Student: The target is a plasmid stabilization system protein from Archaea: MGRYSVLISKKADKFLSSKIDKKIKRKILDEILDLEDFPFLALSHDMAKIKGRDNYYRFRIGSVRIIFRIEKSDRKIFIEKIDLRGSAYK

The starting antibody Fv, numbered sequentially along its heavy (H:) and light (L:) chains, is: VH: EVQLVQSGAEVKKPGESLKISCKGSGYTFTFADIGWVRQMPGKGLEWMGIINPEESEARYSPSFQGQVTISADKSISTAYLQWSSLKASDTAMYYCARARRKDGFYVLDIWGQGTMVTVSS VL: DIQMTQSPSTLSASVGDRVTITCRASQSIGSYLAWYQQRPGKAPKLLIYKASTLHSGVPSRFSGSGSGTEFTLTISSLQPDDFATYYCQHSDKSPATLTFGQGTKVEIK

Computed backbone of the complex, before any changes:
Amino acid sequence: MGRYSVLISKKADKFLSSKIDKKIKRKILDEILDLEDFPFLALSHDMAKIKGRDNYYRFRIGSVRIIFRIEKSDRKIFIEKIDLRGSAYK
Amino acid sequence: EVQLVQSGAEVKKPGESLKISCKGSGYTFTFADIGWVRQMPGKGLEWMGIINPEESEARYSPSFQGQVTISADKSISTAYLQWSSLKASDTAMYYCARARRKDGFYVLDIWGQGTMVTVSS
Amino acid sequence: DIQMTQSPSTLSASVGDRVTITCRASQSIGSYLAWYQQRPGKAPKLLIYKASTLHSGVPSRFSGSGSGTEFTLTISSLQPDDFATYYCQHSDKSPATLTFGQGTKVEIK
Repeated sequence: MGRYSVLISKKADKFLSSKIDKKIKRKILDEILDLEDFPFLALSHDMAKIKGRDNYYRFRIGSVRIIFRIEKSDRKIFIEKIDLRGSAYK
Repeated sequence: EVQLVQSGAEVKKPGESLKISCKGSGYTFTFADIGWVRQMPGKGLEWMGIINPEESEARYSPSFQGQVTISADKSISTAYLQWSSLKASDTAMYYCARARRKDGFYVLDIWGQGTMVTVSS
Repeated sequence: DIQMTQSPSTLSASVGDRVTITCRASQSIGSYLAWYQQRPGKAPKLLIYKASTLHSGVPSRFSGSGSGTEFTLTISSLQPDDFATYYCQHSDKSPATLTFGQGTKVEIK
């Protein structure tokens, strides 16, 4: 099985371009690239399938939540949204 | 597919300029750095330097500072290595590689196929 | 500056052999070491990072161990595709000081 291609939405890109701590941003980017190895990373992350949405998943890095979608046939992962868990993004 | 694709082989004369390219695909190019590695014929791997394509910030190994220019154009997901005046001693294979920070240290997890540069009279 | 020295420089082996390659750092580098394989005429590829973590898709016959100044790469049962040159690599927080060992060539006996 080849690696998944990981692509990012405009919405997620906007979050990453905001004023977030550089250290946290670097960790988020590295974790996003780790998705290339899906599904083998599931045990190392707080990852869960989203109920009622086929092929959608979330995982967390501290207070940051990442929503992604998997297209198995094309071997692509789309990062749909990144936000702060439990609060409105400021 | 996640990959780095480099420009083709070059045959040049001493004193000529050269710019070779490394195009990333299958991932968001600005999420990781691009490093350059030289391998002289029959020799080992030599680290040349790295660029953060989001910031266009290049850093060089001491052996290559002032010898080459590393640059990137994030709009076309491409990094470059260039010489203003080639020498015969620049004859080598040149690799680009995606550099990631894993636990605070750099690893090179995806490599381009290499660009052979031959400099001779 | 940290120097990475591999031993042996060249190793002759047969298919099925257990092969061990050593990388020594001139000062302690914790577990911050990676191993690469370069087959003849091919680009290098990442095998192991953080001294012992297998990169995705790398066969389980490859393993790494060590910390501090002494590290080993082990191939438990050498296969035809494993005749190659192996490089260790270290970096600290400054990517300018990333460095490779000089390589170990594994040849057919």

All structures and binding effects here, however plausible, are computed rather than measured.

What does tryptophan in place of H:Thr28 do?

Tutor: Predicted binding is essentially unchanged. In CDR-H1, threonine only grazes the target's Val6 and Ile8. Tryptophan packs against Ile8, but H:Asp109 loses its salt bridge to target Arg3, perhaps cancelling the gain. The starting sequence remains the working design.

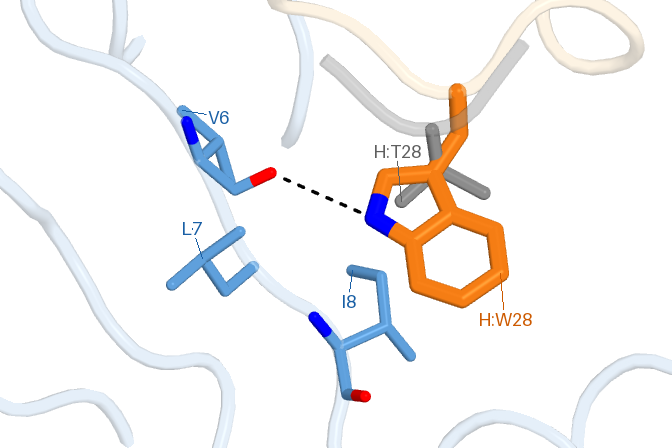
Tryptophan (orange) in place of H:Thr28 (gray), beside target Val6, Leu7 and Ile8 (blue). Throughout, dashed lines are the polar contacts of just the one model drawn; the text counts only contacts that most of the models share.

Student: And tyrosine in place of H:Gly26, with histidine in place of H:Arg98?

Tutor: The modelled interface deteriorates sharply, and no reliable pose emerges. H:Gly26 lies near target Ser5 and Val6, while H:Arg98 in CDR-H3 pairs with target Glu36. Mostly neutral histidine would probably give up that salt bridge, but either edit could be responsible.

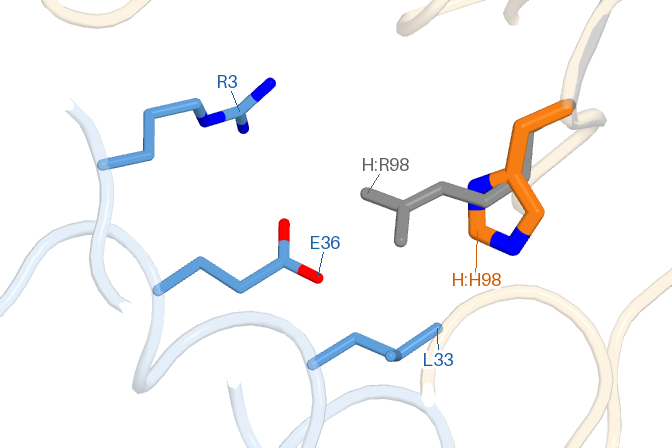
Histidine in place of H:Arg98, overlaid on the earlier pose near target Arg3, Leu33 and Glu36.

Student: What about tyrosine in place of H:Arg98 and phenylalanine in place of L:His55?

Tutor: This is a much poorer predicted binder, also without a trustworthy pose. L:His55 in CDR-L2 only brushes target Arg3. Losing the charge facing Glu36 is again a plausible cause, though not an isolated one.

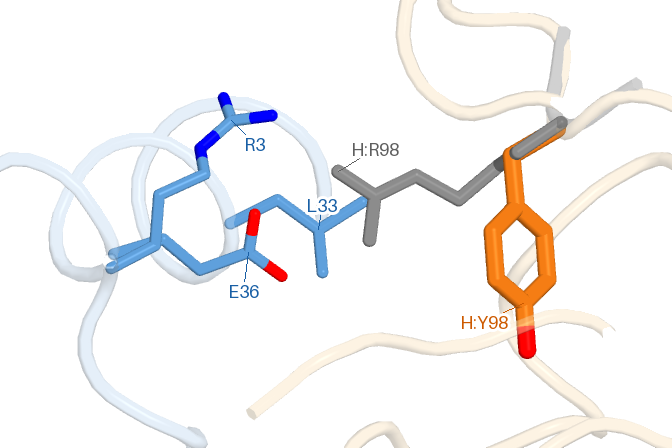
Tyrosine in place of H:Arg98, overlaid on the earlier pose near target Arg3, Leu33 and Glu36.

Student: Asparagine in place of H:Asp33, plus lysine in place of H:Arg101?

Tutor: The pair is computed to be highly unfavorable, and the binder's placement becomes uncertain. H:Asp33 forms a salt bridge with target Arg26, which neutral asparagine cannot reproduce. That seems the likelier cause, since H:Arg101 hardly reaches the target and lysine keeps its charge.

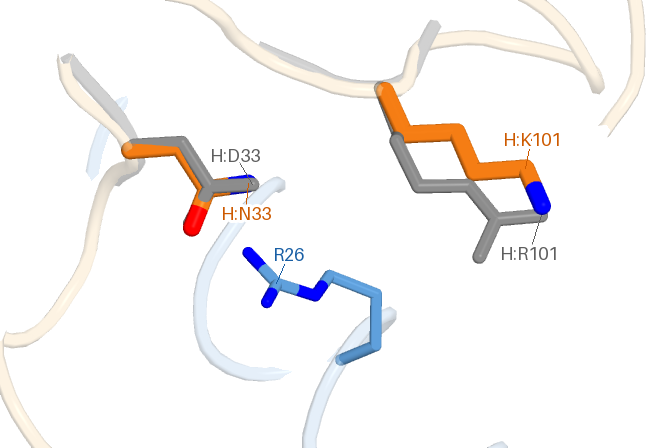
Asparagine in place of H:Asp33 and lysine in place of H:Arg101, overlaid on the earlier pose near target Arg26.

Student: How does isoleucine in place of H:Thr28 fare?

Tutor: The modelled interface improves. Isoleucine turns a glancing touch into hydrophobic packing on Ile8, in a target strand. Tryptophan packs there too, but isoleucine preserves the H:Asp109 bridge to Arg3, which may explain the difference. This becomes the working design.

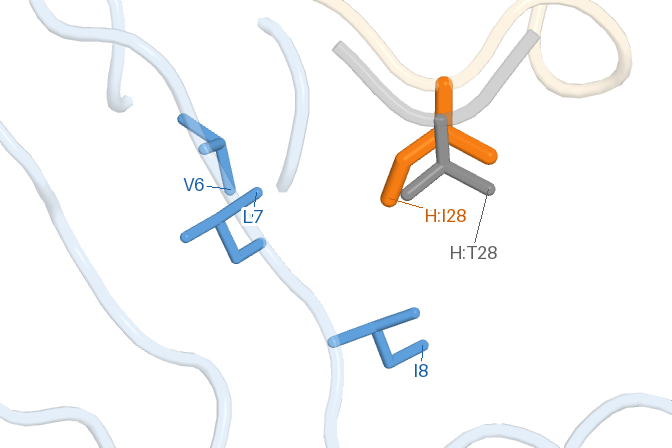
Isoleucine in place of H:Thr28, beside target Val6, Leu7 and Ile8.

Student: Next, arginine in place of H:Tyr27 and leucine in place of H:Asn52?

Tutor: Together they are expected to enhance affinity. The pose shifts: tyrosine packed on target Leu33, whereas arginine lies against Ile8 and forms a salt bridge with Asp13. H:Glu54 also pairs with target Lys25. Position 52, in CDR-H2, makes no lasting contact before or after, though an indirect contribution is possible. Both edits carry forward.

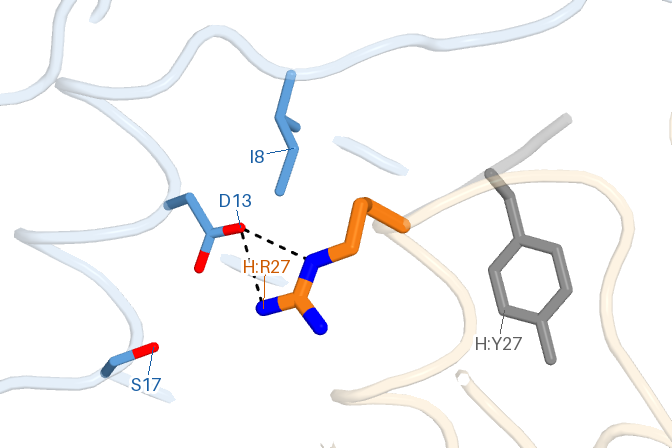
Arginine in place of H:Tyr27 near target Ile8, Asp13 and Ser17, with the old binder overlaid on the new pose.

Student: Tyrosine in place of H:Phe31, with threonine in place of L:Ser56?

Tutor: The modelled interaction gets stronger. Tyrosine keeps phenylalanine's packing on target Ile8, Leu16 and Leu29, and adds hydrogen bonds to Asp13 and Ser17. A hydroxyl-tipped ring seems suited to this hydrophobic patch with its polar rim. Threonine retains serine's hydrogen bond to target Asp37 and packs on Arg3, as L:His55 now does. Their separate shares are unknown, and both join the working design.

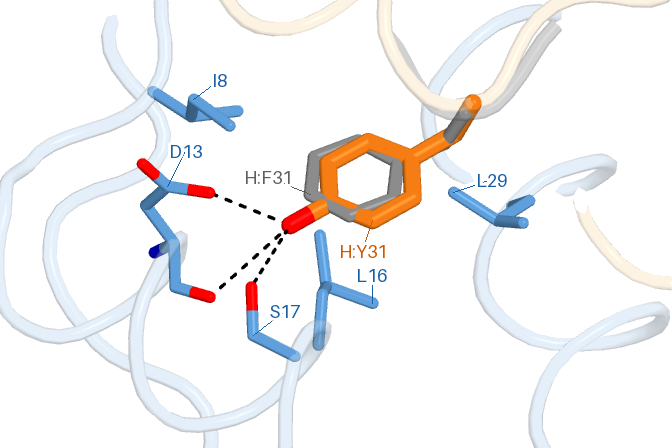
Tyrosine in place of H:Phe31, among target Ile8, Asp13, Leu16, Ser17 and Leu29.

Student: What happens with tyrosine in place of H:Arg100?

Tutor: Expected affinity falls steeply. This CDR-H3 arginine packs on target Leu33, hydrogen-bonds to the Asp30 backbone and forms a salt bridge with Asp34. Tyrosine keeps the packing but offers only a neutral hydrogen bond to Asp34, suggesting that this acidic helix prefers a positive partner.

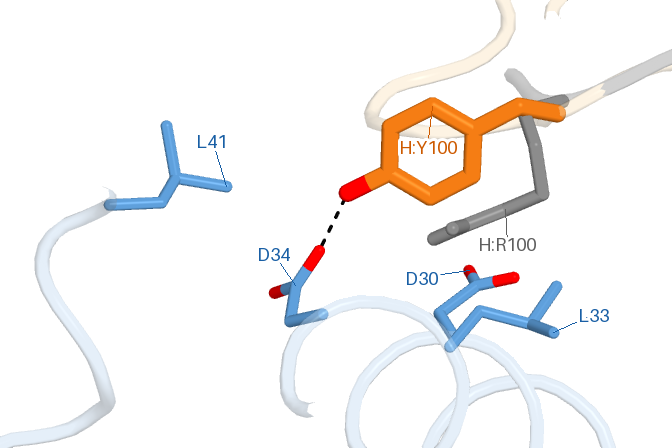
Tyrosine in place of H:Arg100, near target Asp30, Leu33 and Asp34.

Student: And alanine in place of H:Ile110?

Tutor: It gives a poorer predicted binder. Isoleucine only skims target Arg3 and Glu36, and alanine makes no stable contact. Elsewhere, H:Tyr31 loses its hydrogen bond to Ser17, but other bonds form, so the contacts don't clearly explain the result.

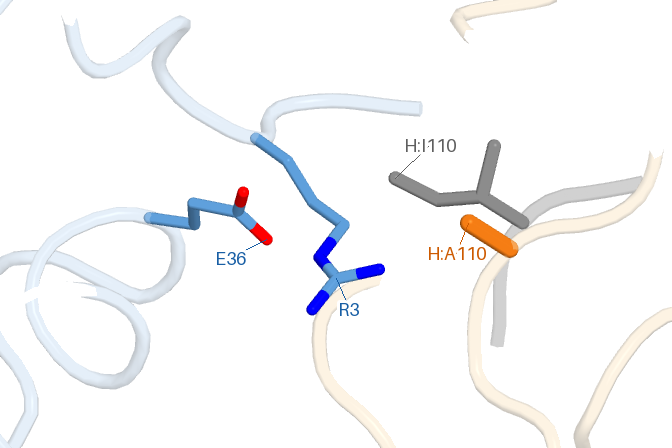
Alanine in place of H:Ile110, near target Arg3 and Glu36.

Student: Alanine in place of H:Arg100?

Tutor: The modelled interaction gets weaker. Alanine loses the bonds to Asp30 and Asp34 and scarcely reaches Leu33. It costs less than tyrosine does, so missing charge is probably only part of the story; a rigid ring may also fit awkwardly here.

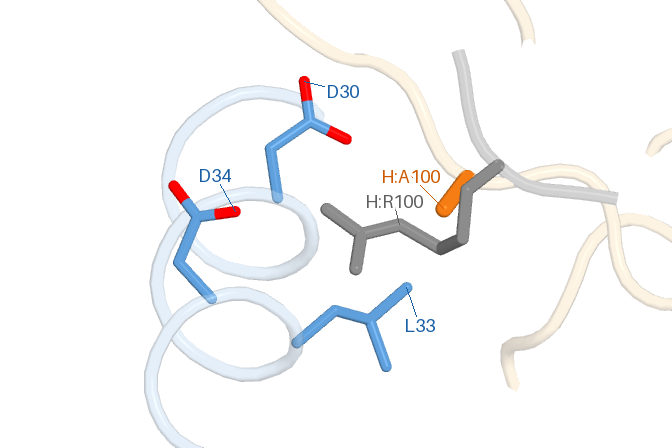
Alanine in place of H:Arg100, near target Asp30, Leu33 and Asp34.

Student: What of valine in place of H:Ile110, with serine in place of L:Thr56?

Tutor: That combination is computed to be unfavorable. Valine, like isoleucine, is marginal to the interface. Serine keeps the Asp37 hydrogen bond, but both it and L:His55 stop packing on Arg3. Threonine's methyl group may matter, although shortening H:Ile110 could also contribute.

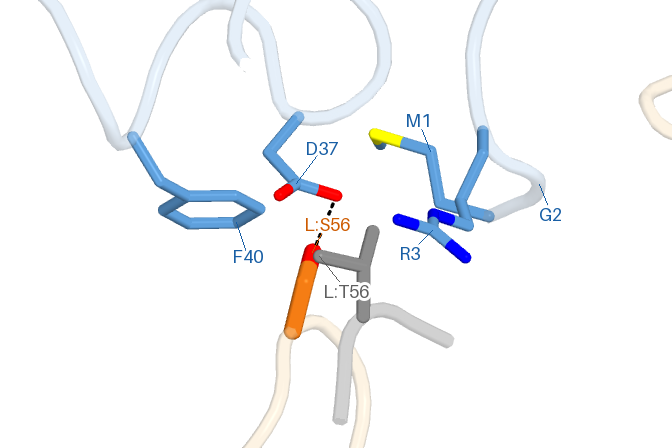
Serine in place of L:Thr56, near target Arg3, Asp37 and Phe40.

Student: Aspartate in place of H:Tyr31, and serine in place of L:His55?

Tutor: These are expected to reduce affinity greatly, and no dependable pose is found. In the working pose, aspartate would bring negative charge into the hydrophobic patch beside Asp13, while serine would remove a ring resting on Arg3. Either could be damaging.

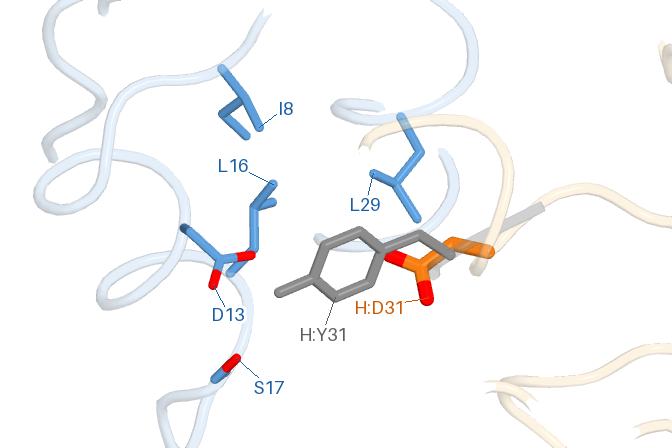
Aspartate in place of H:Tyr31, near target Ile8, Asp13, Leu16, Ser17 and Leu29.

Student: How about tryptophan in place of H:Tyr31, with isoleucine in place of H:Arg98?

Tutor: The modelled interface deteriorates badly. Tryptophan still packs on Leu16 and Leu29 and bonds to Asp13, but loses the Ile8 packing and the Ser17 hydrogen bond. Isoleucine gives up the Glu36 salt bridge. Every design replacing H:Arg98 fares poorly, though always alongside another edit.

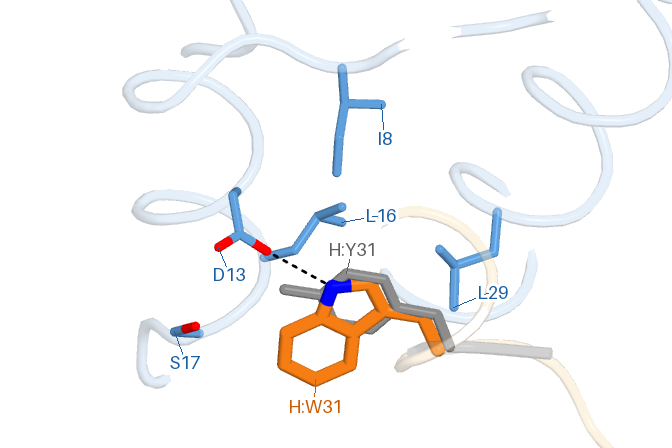
Tryptophan in place of H:Tyr31, among target Ile8, Asp13, Leu16, Ser17 and Leu29.

Student: Tyrosine in place of H:Asp109?

Tutor: The result is a far poorer predicted binder. This CDR-H3 aspartate pairs with target Arg3, despite lying close to the like-charged Glu36. Tyrosine only brushes both, and a new bridge from H:Arg100 to Asp37 apparently fails to compensate.

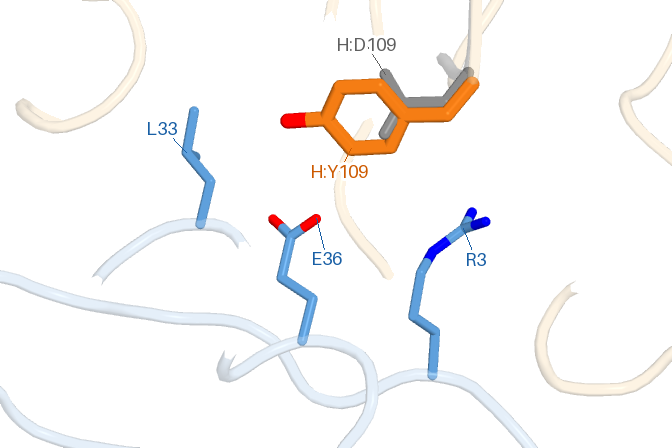
Tyrosine in place of H:Asp109, near target Arg3, Leu33 and Glu36.

Student: And leucine in place of H:Asp109?

Tutor: Here the modelled interaction gets much weaker. Leucine makes no persistent target contact, and L:His55 comes away from Arg3. Since leucine is nearer aspartate's size, the lost salt bridge looks a better explanation than bulk for both replacements.

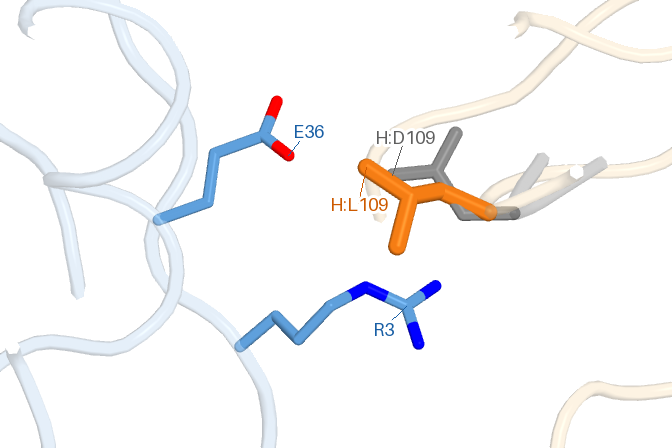
Leucine in place of H:Asp109, near target Arg3 and Glu36.

Student: Tyrosine in place of H:Ile28, with phenylalanine in place of L:Thr56?

Tutor: The pair is computed to be strongly unfavorable. Isoleucine rests on Leu33 in the working design; tyrosine also reaches target Ile8, Leu29 and Ile32. Phenylalanine spreads over target Met1, Gly2 and Arg3 but cannot keep the Asp37 hydrogen bond, and H:Arg100 loses its bond to the Asp30 backbone. Broader packing seemingly does not repay these polar losses.

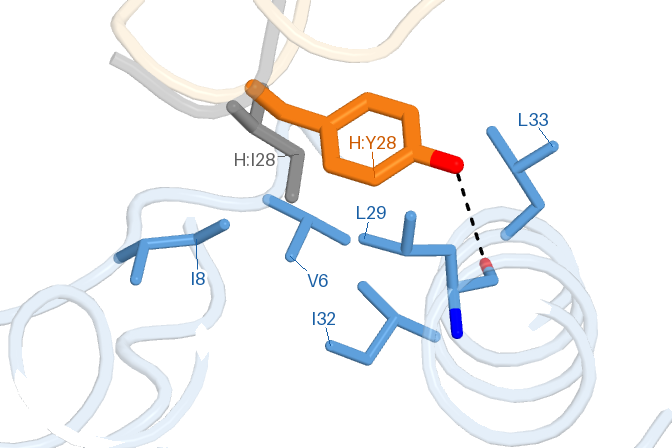
Tyrosine in place of H:Ile28, among target Val6, Ile8, Leu29, Ile32 and Leu33.

Student: Which design is best overall?

Tutor: The one carrying H:Arg27, H:Ile28, H:Tyr31, H:Leu52 and L:Thr56. It is a far better predicted binder than the start, with a confidently modelled interface: VH: EVQLVQSGAEVKKPGESLKISCKGSGRIFTYADIGWVRQMPGKGLEWMGIILPEESEARYSPSFQGQVTISADKSISTAYLQWSSLKASDTAMYYCARARRKDGFYVLDIWGQGTMVTVSS VL: DIQMTQSPSTLSASVGDRVTITCRASQSIGSYLAWYQQRPGKAPKLLIYKASTLHTGVPSRFSGSGSGTEFTLTISSLQPDDFATYYCQHSDKSPATLTFGQGTKVEIK

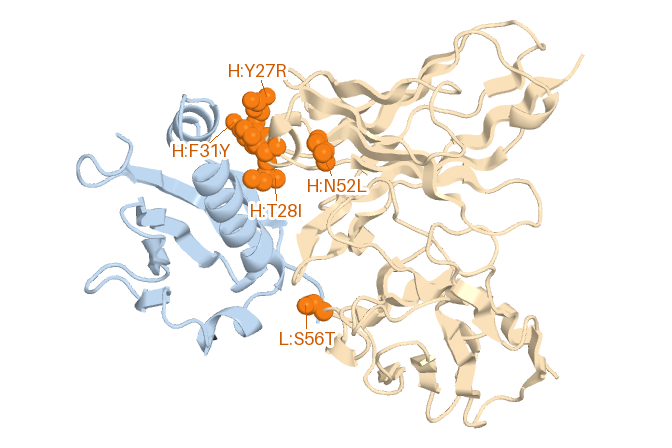
The final complex, with the target pale blue, the binder pale orange and the changed side chains as orange spheres.

Student: So what does this target want from a binder?

Tutor: The predictions favor hydrophobic packing surrounded by matched charges. The target's Ile8, Leu16, Leu29 and Leu33 suit a compact hydrophobe like H:Ile28 and a ring like H:Tyr31, which also bonds to Asp13 and Ser17.

They favor positive side chains at H:Arg27, H:Arg98, H:Arg100 and H:Lys102, facing target Asp13, Glu36 and Asp34, and negative ones at H:Asp33, H:Glu54 and H:Asp109, facing Arg26, Lys25 and Arg3. Single edits support H:Arg100 and H:Asp109 most directly. Near Arg3 and Asp37, they favor L:His55 and the small, hydroxyl-bearing L:Thr56.

They disfavor neutralizing the salt bridges, placing an acid in the hydrophobic patch, shortening H:Ile110, and trading polar bonds for aromatic bulk.